# Redesigning a minibinder against an ArsC family reductase

The target is an ArsC family reductase from Gammaproteobacteria: MTTTIYGIANCDTIKKTLNWFKQQGLAHHFHDYRKQGIDADWLAAVESKLGWEAMLNRRGTTWRTLDEKLRANLDQQGALLLMQQHPALIKRPLIEHEGQWLIGFDADTLTELML

The starting design is an 88-residue minibinder: GDEEEEDEDEDEEDEDDEDEDEERLELALQIYQLMKEYIRRMARRAGGKLSKEENRIILSIIYRMMQHMSEDELRALVEALEQLLRAA

A model of the two together, with the target as the first chain:
């Protein structure tokens, strides 16, 4: 497998992403955060490349429900705690291809990277 | 705002499975921040600063607590830590 797509299976954006790869005939693998969990060492390695601030999903209900003081004082280690305990707080999809990482689905960016 | 109209990218049914999880998540972050502040104050009294290694140890403890403690036990810990900070 040459490309891994990370996210949560019941997300419309994940469905769009998987469909794009199928339409292009590109080999890929889907890793479902919720079913398979998140390894702490893996998450820290990804965070070192992408940055926790870029990875946090602030659009969801979980983020908006958190106490404002807790959000304001958030640091790298606290963000890793949150994302490991609640994968919905990680932006989706995360796409890994041969050591390069992308956050989110962008067909033009994927075309340049993959084709 | 008006950008909520892209709801097709979110599945609001996710909230049912996450209610208990959200409370525990908030408690875990509270405990992390309280423990960190307490240890930071103790380090300052000794003329030092909270290290990155100490942060990792705090996180490791919290991961273990989340696996074994109930929500009520986590709330009690938050209250105890807040009381400890007031005394420090």
């Amino acid at each position: 497998m040459t490309t891994t797509i990370y996210g949560i299976a019941n997300c419309d954006t994940i469905k769009k992403t998987l469909n794009w790869f199928k339409q292009q005939g590109l080999a890929h693998h889907f890793h479902d955060y919720r079913k398979q969990g998140i390894d702490a060492d893996w998450l820290a390695a990804v965070e070192s490349k992408l940055g926790w601030e870029a990875m946090l999903n602030r659009r969801g209900t979980t983020w908006r429900t958190l106490d404002e003081k807790l959000r304001a004082n958030l640091d790298q280690q606290g963000a890793l705690l949150l994302m490991q305990q609640h994968p919905a707080l990680i932006k989706r999809p995360l796409i890994e291809h041969e050591g390069q990482w992308l956050i989110g689905f962008d067909a033009d960016t994927l075309t340049e990277l993959m084709l | 705002g008006d950008e909520e109209e892209e709801d097709e990218d979110e599945d609001e049914e996710d909230e049912d499975d996450e209610d208990e999880d959200e409370e525990r998540l908030e408690l875990a972050l509270q405990i992390y921040q309280l423990m960190k502040e307490y240890i930071r104050r103790m380090a300052r009294r000794a003329g030092g600063k909270l290290s990155k290694e100490e942060n990792r140890i705090i996180l490791s403890i919290i991961y273990r607590m989340m696996q074994h403690m109930s929500e009520d036990e986590l709330r009690a810990l938050v209250e105890a830590l807040e009381q400890l900070l007031r005394a420090a």

All structures and outcomes described here are computed predictions, and none is a measurement.

## The site

The site is mostly helical. Target L66, L70, L74, G78, L81 and L82 form a nonpolar surface, bordered by target T62, T65, D75, Q77, Q84, Q85 and H86.

The binder's first helix lays L25 and L29 on this surface, while its Y32 and K36 make polar contacts with target D75. Its second helix covers target L81 with L59, I62 and Y63. An acidic loop precedes the first helix.

## Round 1: L59Y and M66L

With L59Y and M66L in the second helix, the design ranks about level with the start. Y59 keeps the leucine's contacts with target Q77 and L81, reaches target L80 and hydrogen-bonds to target Q84. L66 meets target Q85 as methionine did. Binder Y63 slips off target L81, however, perhaps offsetting the gains. Neither replacement is kept.

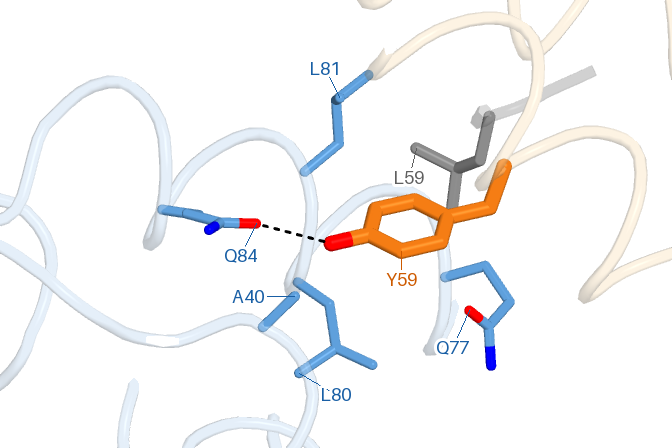
L59Y beside target Q77, L80, L81 and Q84, with the old side chain gray, the new one orange and target residues blue. Dashes in these pictures mark polar contacts in a single prediction; a bond that most other predictions lack is treated as absent in the text.

## Round 2: D14P, E26K, K36A and N55L

Combining D14P, E26K, K36A and N55L leaves the ranking essentially unchanged. P14 and A36 give up salt bridges to target R34 and D75, respectively. Position 26 moves its hydrogen bond from the backbone of target D67 to that of target T65, and L55 only grazes the surface. Neither salt bridge appears indispensable, and the starting design stands.

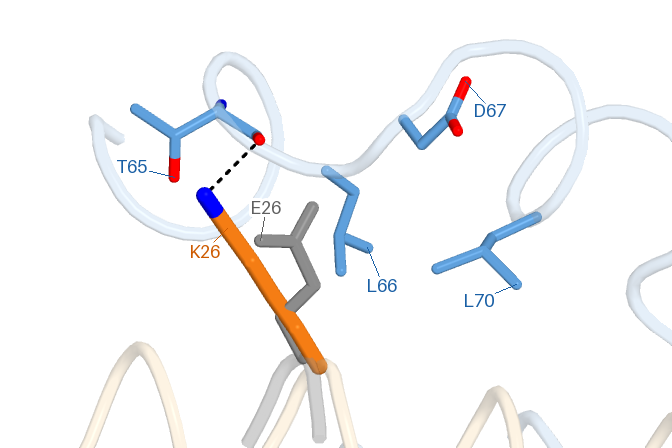
E26K with target T65, L66, D67 and L70.

## Round 3: E6D

E6D alone comes out even in the prediction and is set aside. Neither acid holds a steady target contact from this loop position, so shortening the side chain probably has little to disturb.

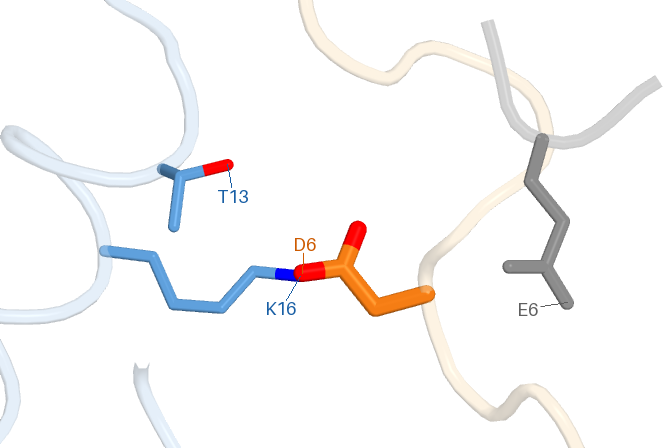
E6D near target T13 and K16, with the old binder laid onto the new pose.

## Round 4: E15L and D21M

With E15L and D21M in the first helix, the modelled interface improves. D21 only brushed target H86, whereas M21 settles against target T62, L66, L82 and H86. A flexible, nonpolar chain plausibly suits these leucines better than a carboxylate, which is costly to strip of water.

L15 just reaches target G60, and the pose shifts, bringing binder L25 onto target L81. The replacements cannot be credited separately, and both enter the best design so far.

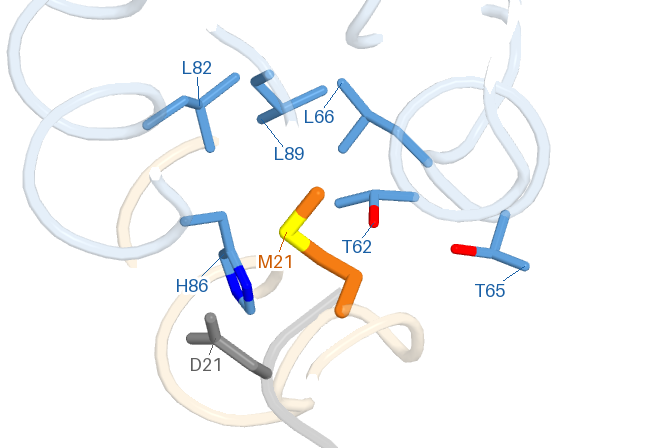
D21M among target T62, L66, L82 and H86, with the old binder laid onto the new pose.

## Round 5: E22I

The single replacement E22I ranks higher and is carried forward. The glutamate, on the first helix, made only glancing contact with target H86; isoleucine rests against target T62 and T65. Threonine has a methyl group as well as a hydroxyl, which may explain why a branched hydrocarbon suits this border.

As the pose adjusts, binder A28 meets target L81 and binder L29 meets target G78, although binder M21 leaves target L66 and L82.

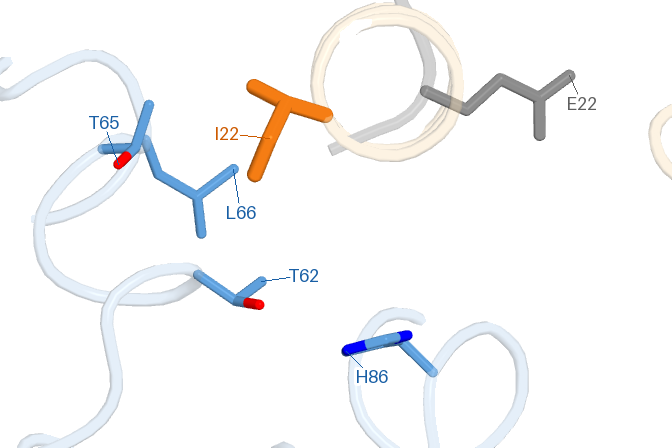
E22I with target T62, T65, L66 and H86.

## Round 6: E8W, I22L, A28I and L29Y

The variant carrying E8W, I22L, A28I and L29Y comes out far behind in the prediction and is dropped. The contacts do not readily explain this. W8 finds target N57, R59 and K91, L22 trades target T65 for L66, and I28 adds target Q85. Y29 retains the leucine's partners and hydrogen-bonds to the backbone of target N73.

Crowding by the larger residues at 28 and 29 is one possibility, since binder Q30, N55 and L59 all lose contacts.

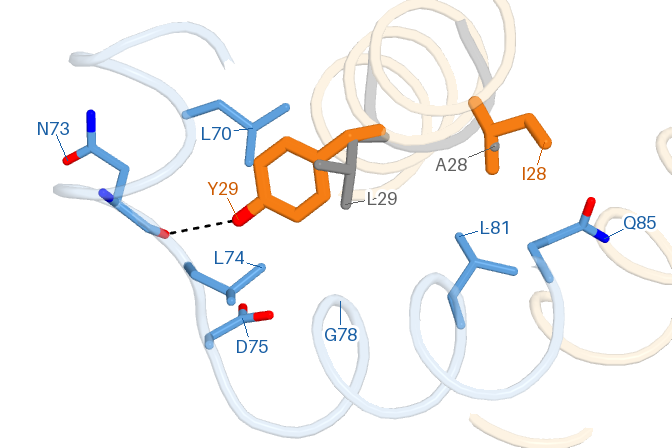
L29Y and A28I with target L70, N73, L74, G78, L81 and Q85.

## Round 7: D2P, E3A, E6D and Y63N

Together, D2P, E3A, E6D and Y63N outperform the best design so far in silico, and all are kept. The loop positions have no steady target contact before or after. In the second helix, Y63 lay against target A40, L81 and Q84; the smaller N63 instead hydrogen-bonds to target Q85, and binder L25 gains target L66.

Removing the ring may let the helices settle differently, though a contribution from the loop cannot be excluded.

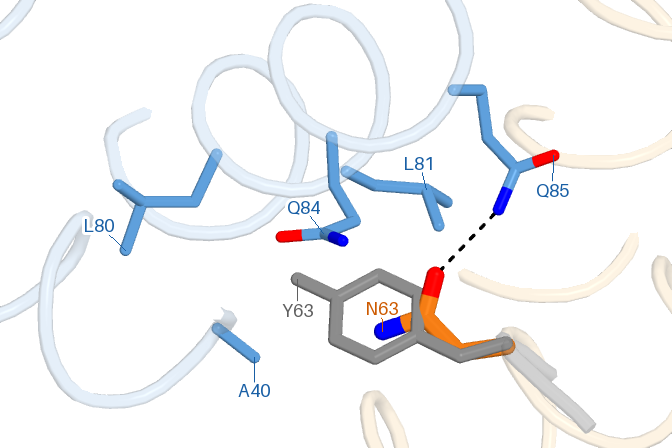
Y63N with target A40, L81, Q84 and Q85.

## Round 8: A3T, E4D, E8A and L59M

The set A3T, E4D, E8A and L59M is roughly equivalent by the score and is not retained. D4 gains a salt bridge to target K16, while A8 loses a backbone hydrogen bond with target R92, so the loop changes may cancel. T3 stays free, and M59 touches target Q77 and L81 as leucine did.

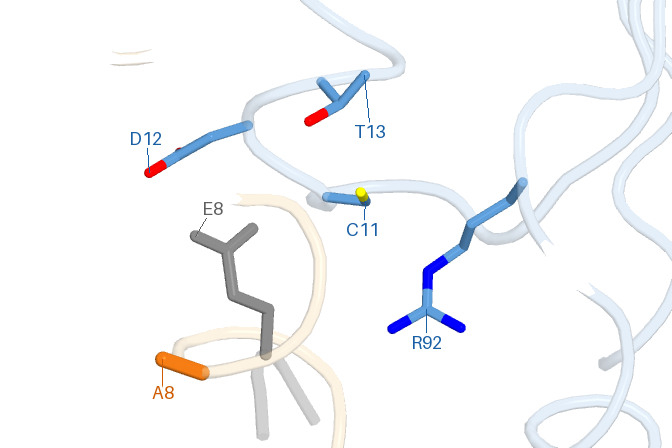
E8A near target C11, D12, T13 and R92.

## Round 9: E5R, D6R, L25F and L29R

With E5R, D6R, L25F and L29R, the design ranks far lower and is discarded. The prediction cannot place it reliably, so its contacts are unknown. Previously, L25 lay against target L66, L82, Q85 and H86, and L29 against target L70, L74, G78 and L82. Putting arginine's charge into that nonpolar patch is a likely cause, but the bulkier F25 or the loop arginines could share responsibility.

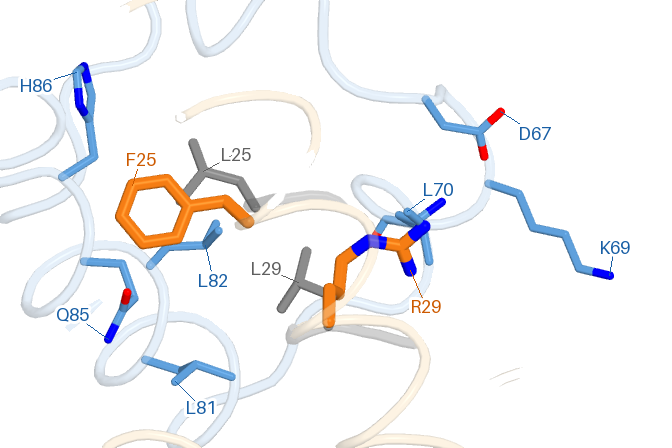
L25F and L29R near target L70, L82, Q85 and H86, with the variant laid onto the earlier design's pose.

## Round 10: E8N and Q33V

E8N and Q33V make no appreciable difference to the ranking and are left behind. N8 preserves the backbone hydrogen bond with target R92, and V33 gives up only a faint contact with target N73. Binder E4 gains a salt bridge to target K16, without evident benefit.

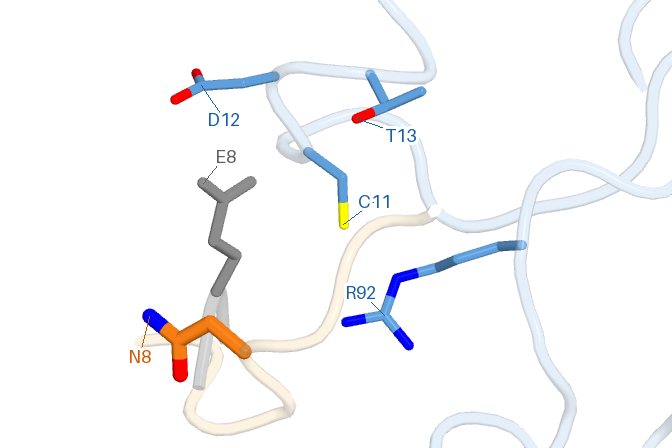
E8N near target C11, D12, T13 and R92.

## Round 11: Y32H, Q67M and E71N

The design with Y32H, Q67M and E71N is superior by the score and becomes the best design so far. H32 keeps the tyrosine's hydrogen bond to target D75 and adds another to the backbone of target G78. M67 lies along target Q84 and Q85, where glutamine had no steady contact. N71, in the third helix, stays clear of the target.

The compact polar ring, the methionine's reach, or both may account for the gain. Meanwhile binder E13 and R24 form hydrogen bonds to target H86 and Q85, respectively, and binder L59 leaves the interface.

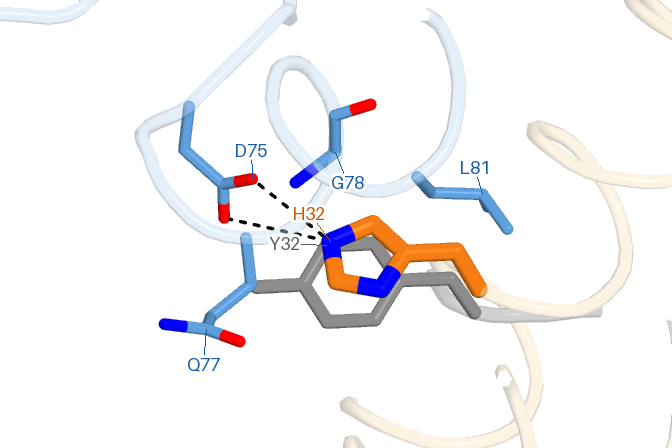
Y32H with target D75, Q77, G78 and L81.

## Round 12: E18D and Q30R

E18D with Q30R comes out level in the prediction and is not adopted. D18 loses a marginal contact with target T61, and R30 only skims target L70, against which glutamine rested. These first-helix positions appear tolerant of change.

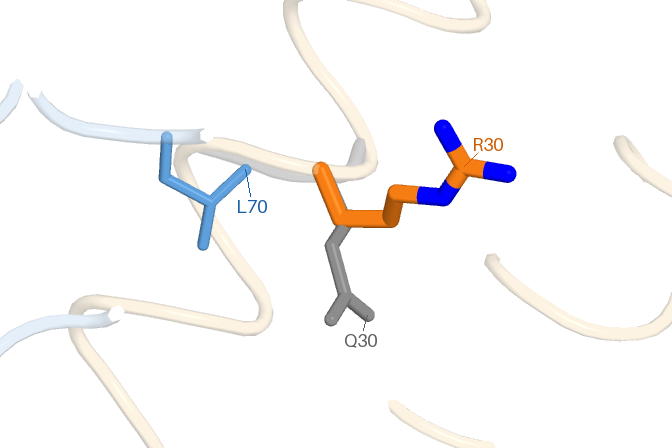
Q30R beside target L70.

## Round 13: D7M and L59F

After D7M and L59F, the ranking holds steady, and the best design so far stands. M7 finds no lasting partner. F59 regains contact with target Q77, but a ring against this polar border seems to add little.

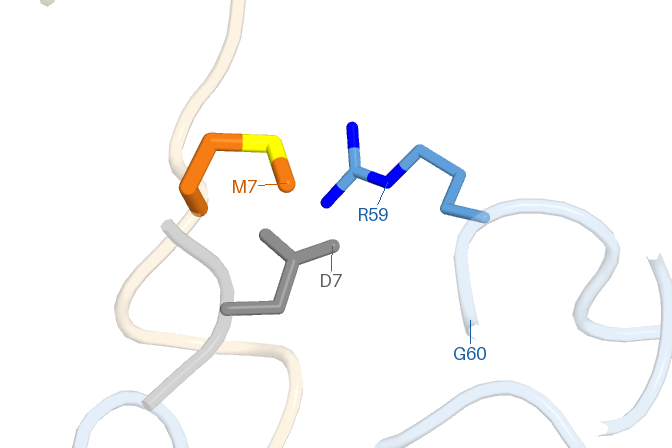
D7M near target R59 and G60.

## Round 14: E18L and I22Y

With E18L and I22Y, the modelled interface deteriorates, and both are dropped. Y22 still meets target T62 and T65 but loses target L66, which isoleucine reaches in the best design so far. L18 has no steady contact, and binder E13 loses its hydrogen bond to target H86. That bond also disappears without penalty in round 12, so a poorer fit of the large ring is the likelier explanation, though it is not isolated.

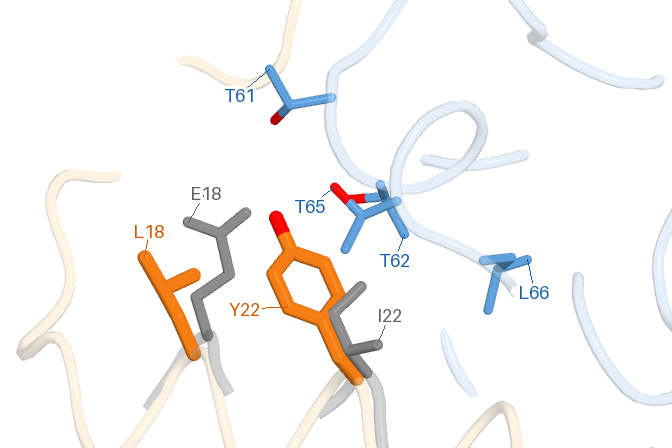
I22Y and E18L with target T61, T62, T65 and L66.

## Round 15: D11T and L29A

The pair D11T and L29A underperforms by a wide margin in silico and is rejected. Loop position 11 is peripheral before and after. A29, however, loses the leucine's whole grip on target L70, L74, G78 and L82, and the binder adopts a different pose. This suggests that L29 anchors the first helix and that a methyl group is too short to substitute.

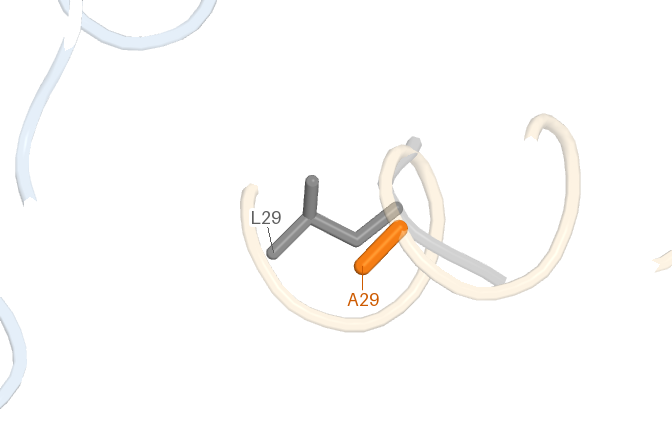
L29A, with the old binder laid onto the new pose and no target residue close enough to draw.

## Round 16: E8R, E18R, L29V and L59K

Introducing E8R, E18R, L29V and L59K gives a design that is far inferior by the score and is not kept. V29 holds target L70 and L82 but misses target L74 and G78, and binder A28 comes off target L81. R18 stays marginal, and new hydrogen bonds from R8 and K59 to target R92 and Q77 do not rescue the design. Valine is shorter than leucine and less favorable in a helix, making it a plausible cause.

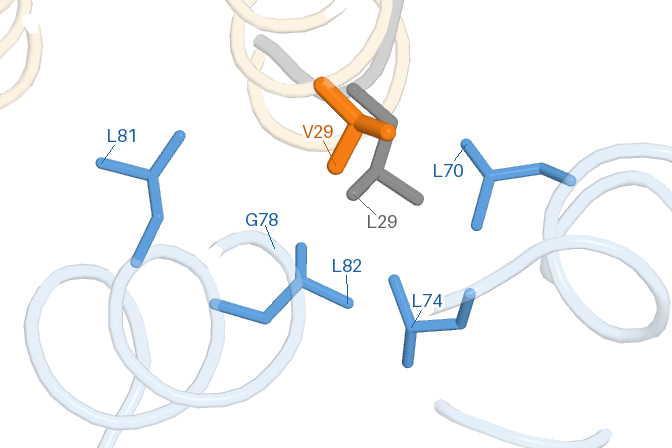
L29V with target L70, L74, G78, L81 and L82.

## Round 17: E12G, M66L, M67L and D72S

The combination of E12G, M66L, M67L and D72S ranks lower and is set aside. L67 loses the methionine's contacts with target Q84 and Q85, while position 66 moves from target L81 to Q85. G12 and S72 make no steady contact, and binder H32 loses its hydrogen bond to target D75. Since M66L is tolerated in round 1, albeit in another background, the lost reach at 67 is the more probable cause.

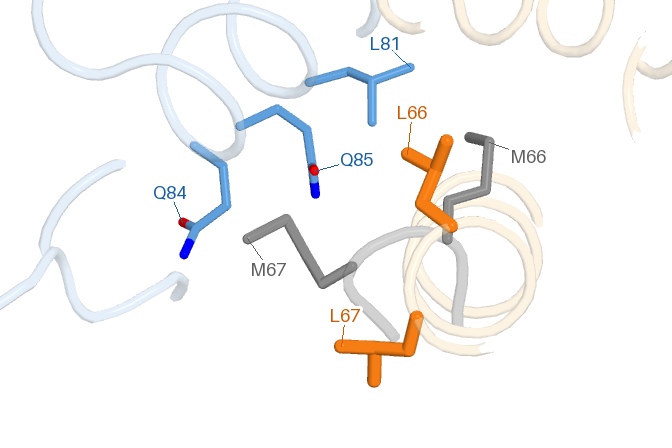
M66L and M67L with target L81, Q84 and Q85.

## Round 18: E10D and L59I

E10D and L59I perform on a par with the best design so far in silico and are not carried forward. D10 gives up a slight contact with target R92, and I59 meets target Q77, again suggesting that position 59 has little influence.

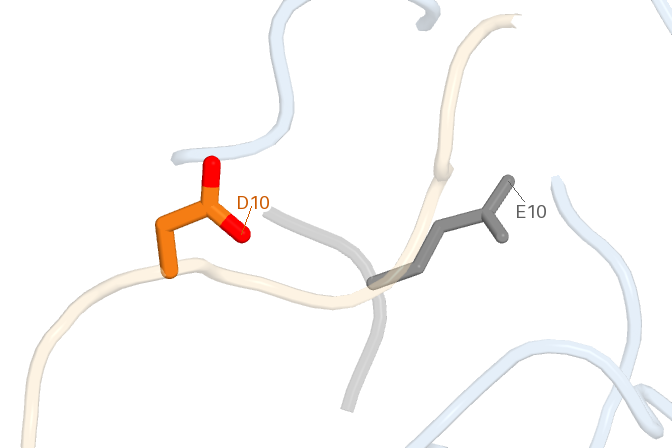
E10D, with the old binder laid onto the new pose and no target residue near enough to show.

## Round 19: D11R, R56K and E82K

With D11R, R56K and E82K, the design ranks about the same, and none is retained. R11 loses fleeting contacts with target N57, A88 and R92, K56 remains at the fringe near target Q77, and K82 is off the interface. Their peripheral placement probably explains why even charge reversals are tolerated.

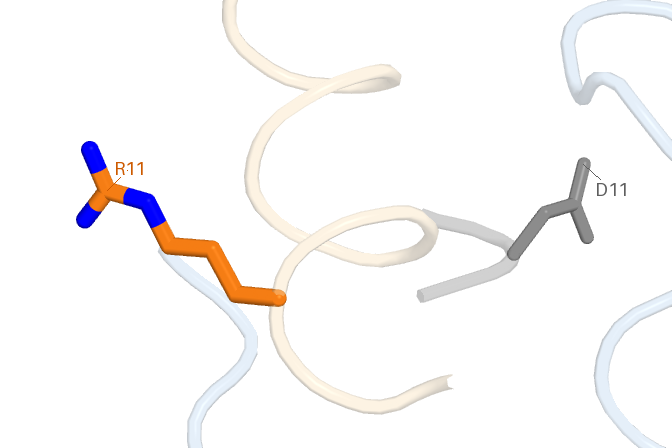
D11R, with the old binder laid onto the new pose and no target residue close enough to draw.

## The final design

The best design overall comes from round 11: GPAEEDDEDEDEEDLDDEDEMIERLELALQIHQLMKEYIRRMARRAGGKLSKEENRIILSIINRMMMHMSNDELRALVEALEQLLRAA

It carries D2P, E3A, E6D, E15L, D21M, E22I, Y32H, Y63N, Q67M and E71N. It ranks far higher than the start, and its interface is predicted with confidence.

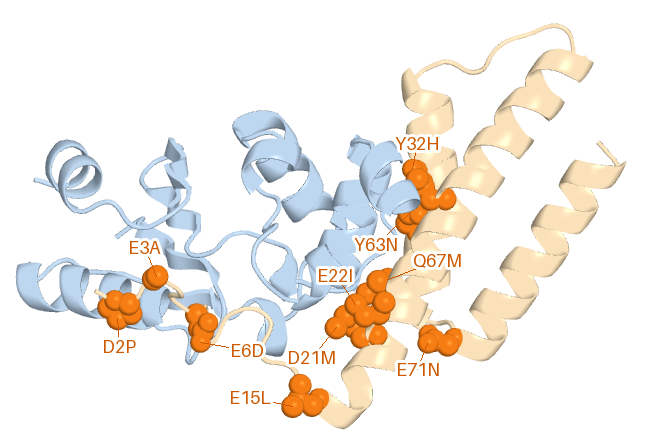
The final complex, with the target pale blue, the binder pale orange and side chains that differ from the start as orange spheres.

## What this target wants from a binder

The predictions favor a helix that presents aliphatic side chains to the target's leucine-rich surface. Binder L29 lies over target L70, L74, G78 and L82, with binder L25 and the small A28 alongside. Every variant with tyrosine, arginine, alanine or valine at 29 falls far behind, although each carries other replacements too. Isoleucine at binder position 22, against target T62, T65 and L66, is the only gain shown by a replacement on its own.

Around this core, the favored design has methionine at 21 against target H86, histidine at 32 bonding to target D75 and G78, a compact asparagine at 63, and methionine at 67 reaching target Q84 and Q85. Each of these arrives in a group, so its individual worth is inferred.

The predictions argue against altering the size or charge of binder L29 and, less firmly, against tyrosine at 22 or leucine at 67. Extra salt bridges from the acidic loop and new side chains at 59 bring no evident benefit. What they chiefly favor is well-fitted nonpolar contact along the first helix.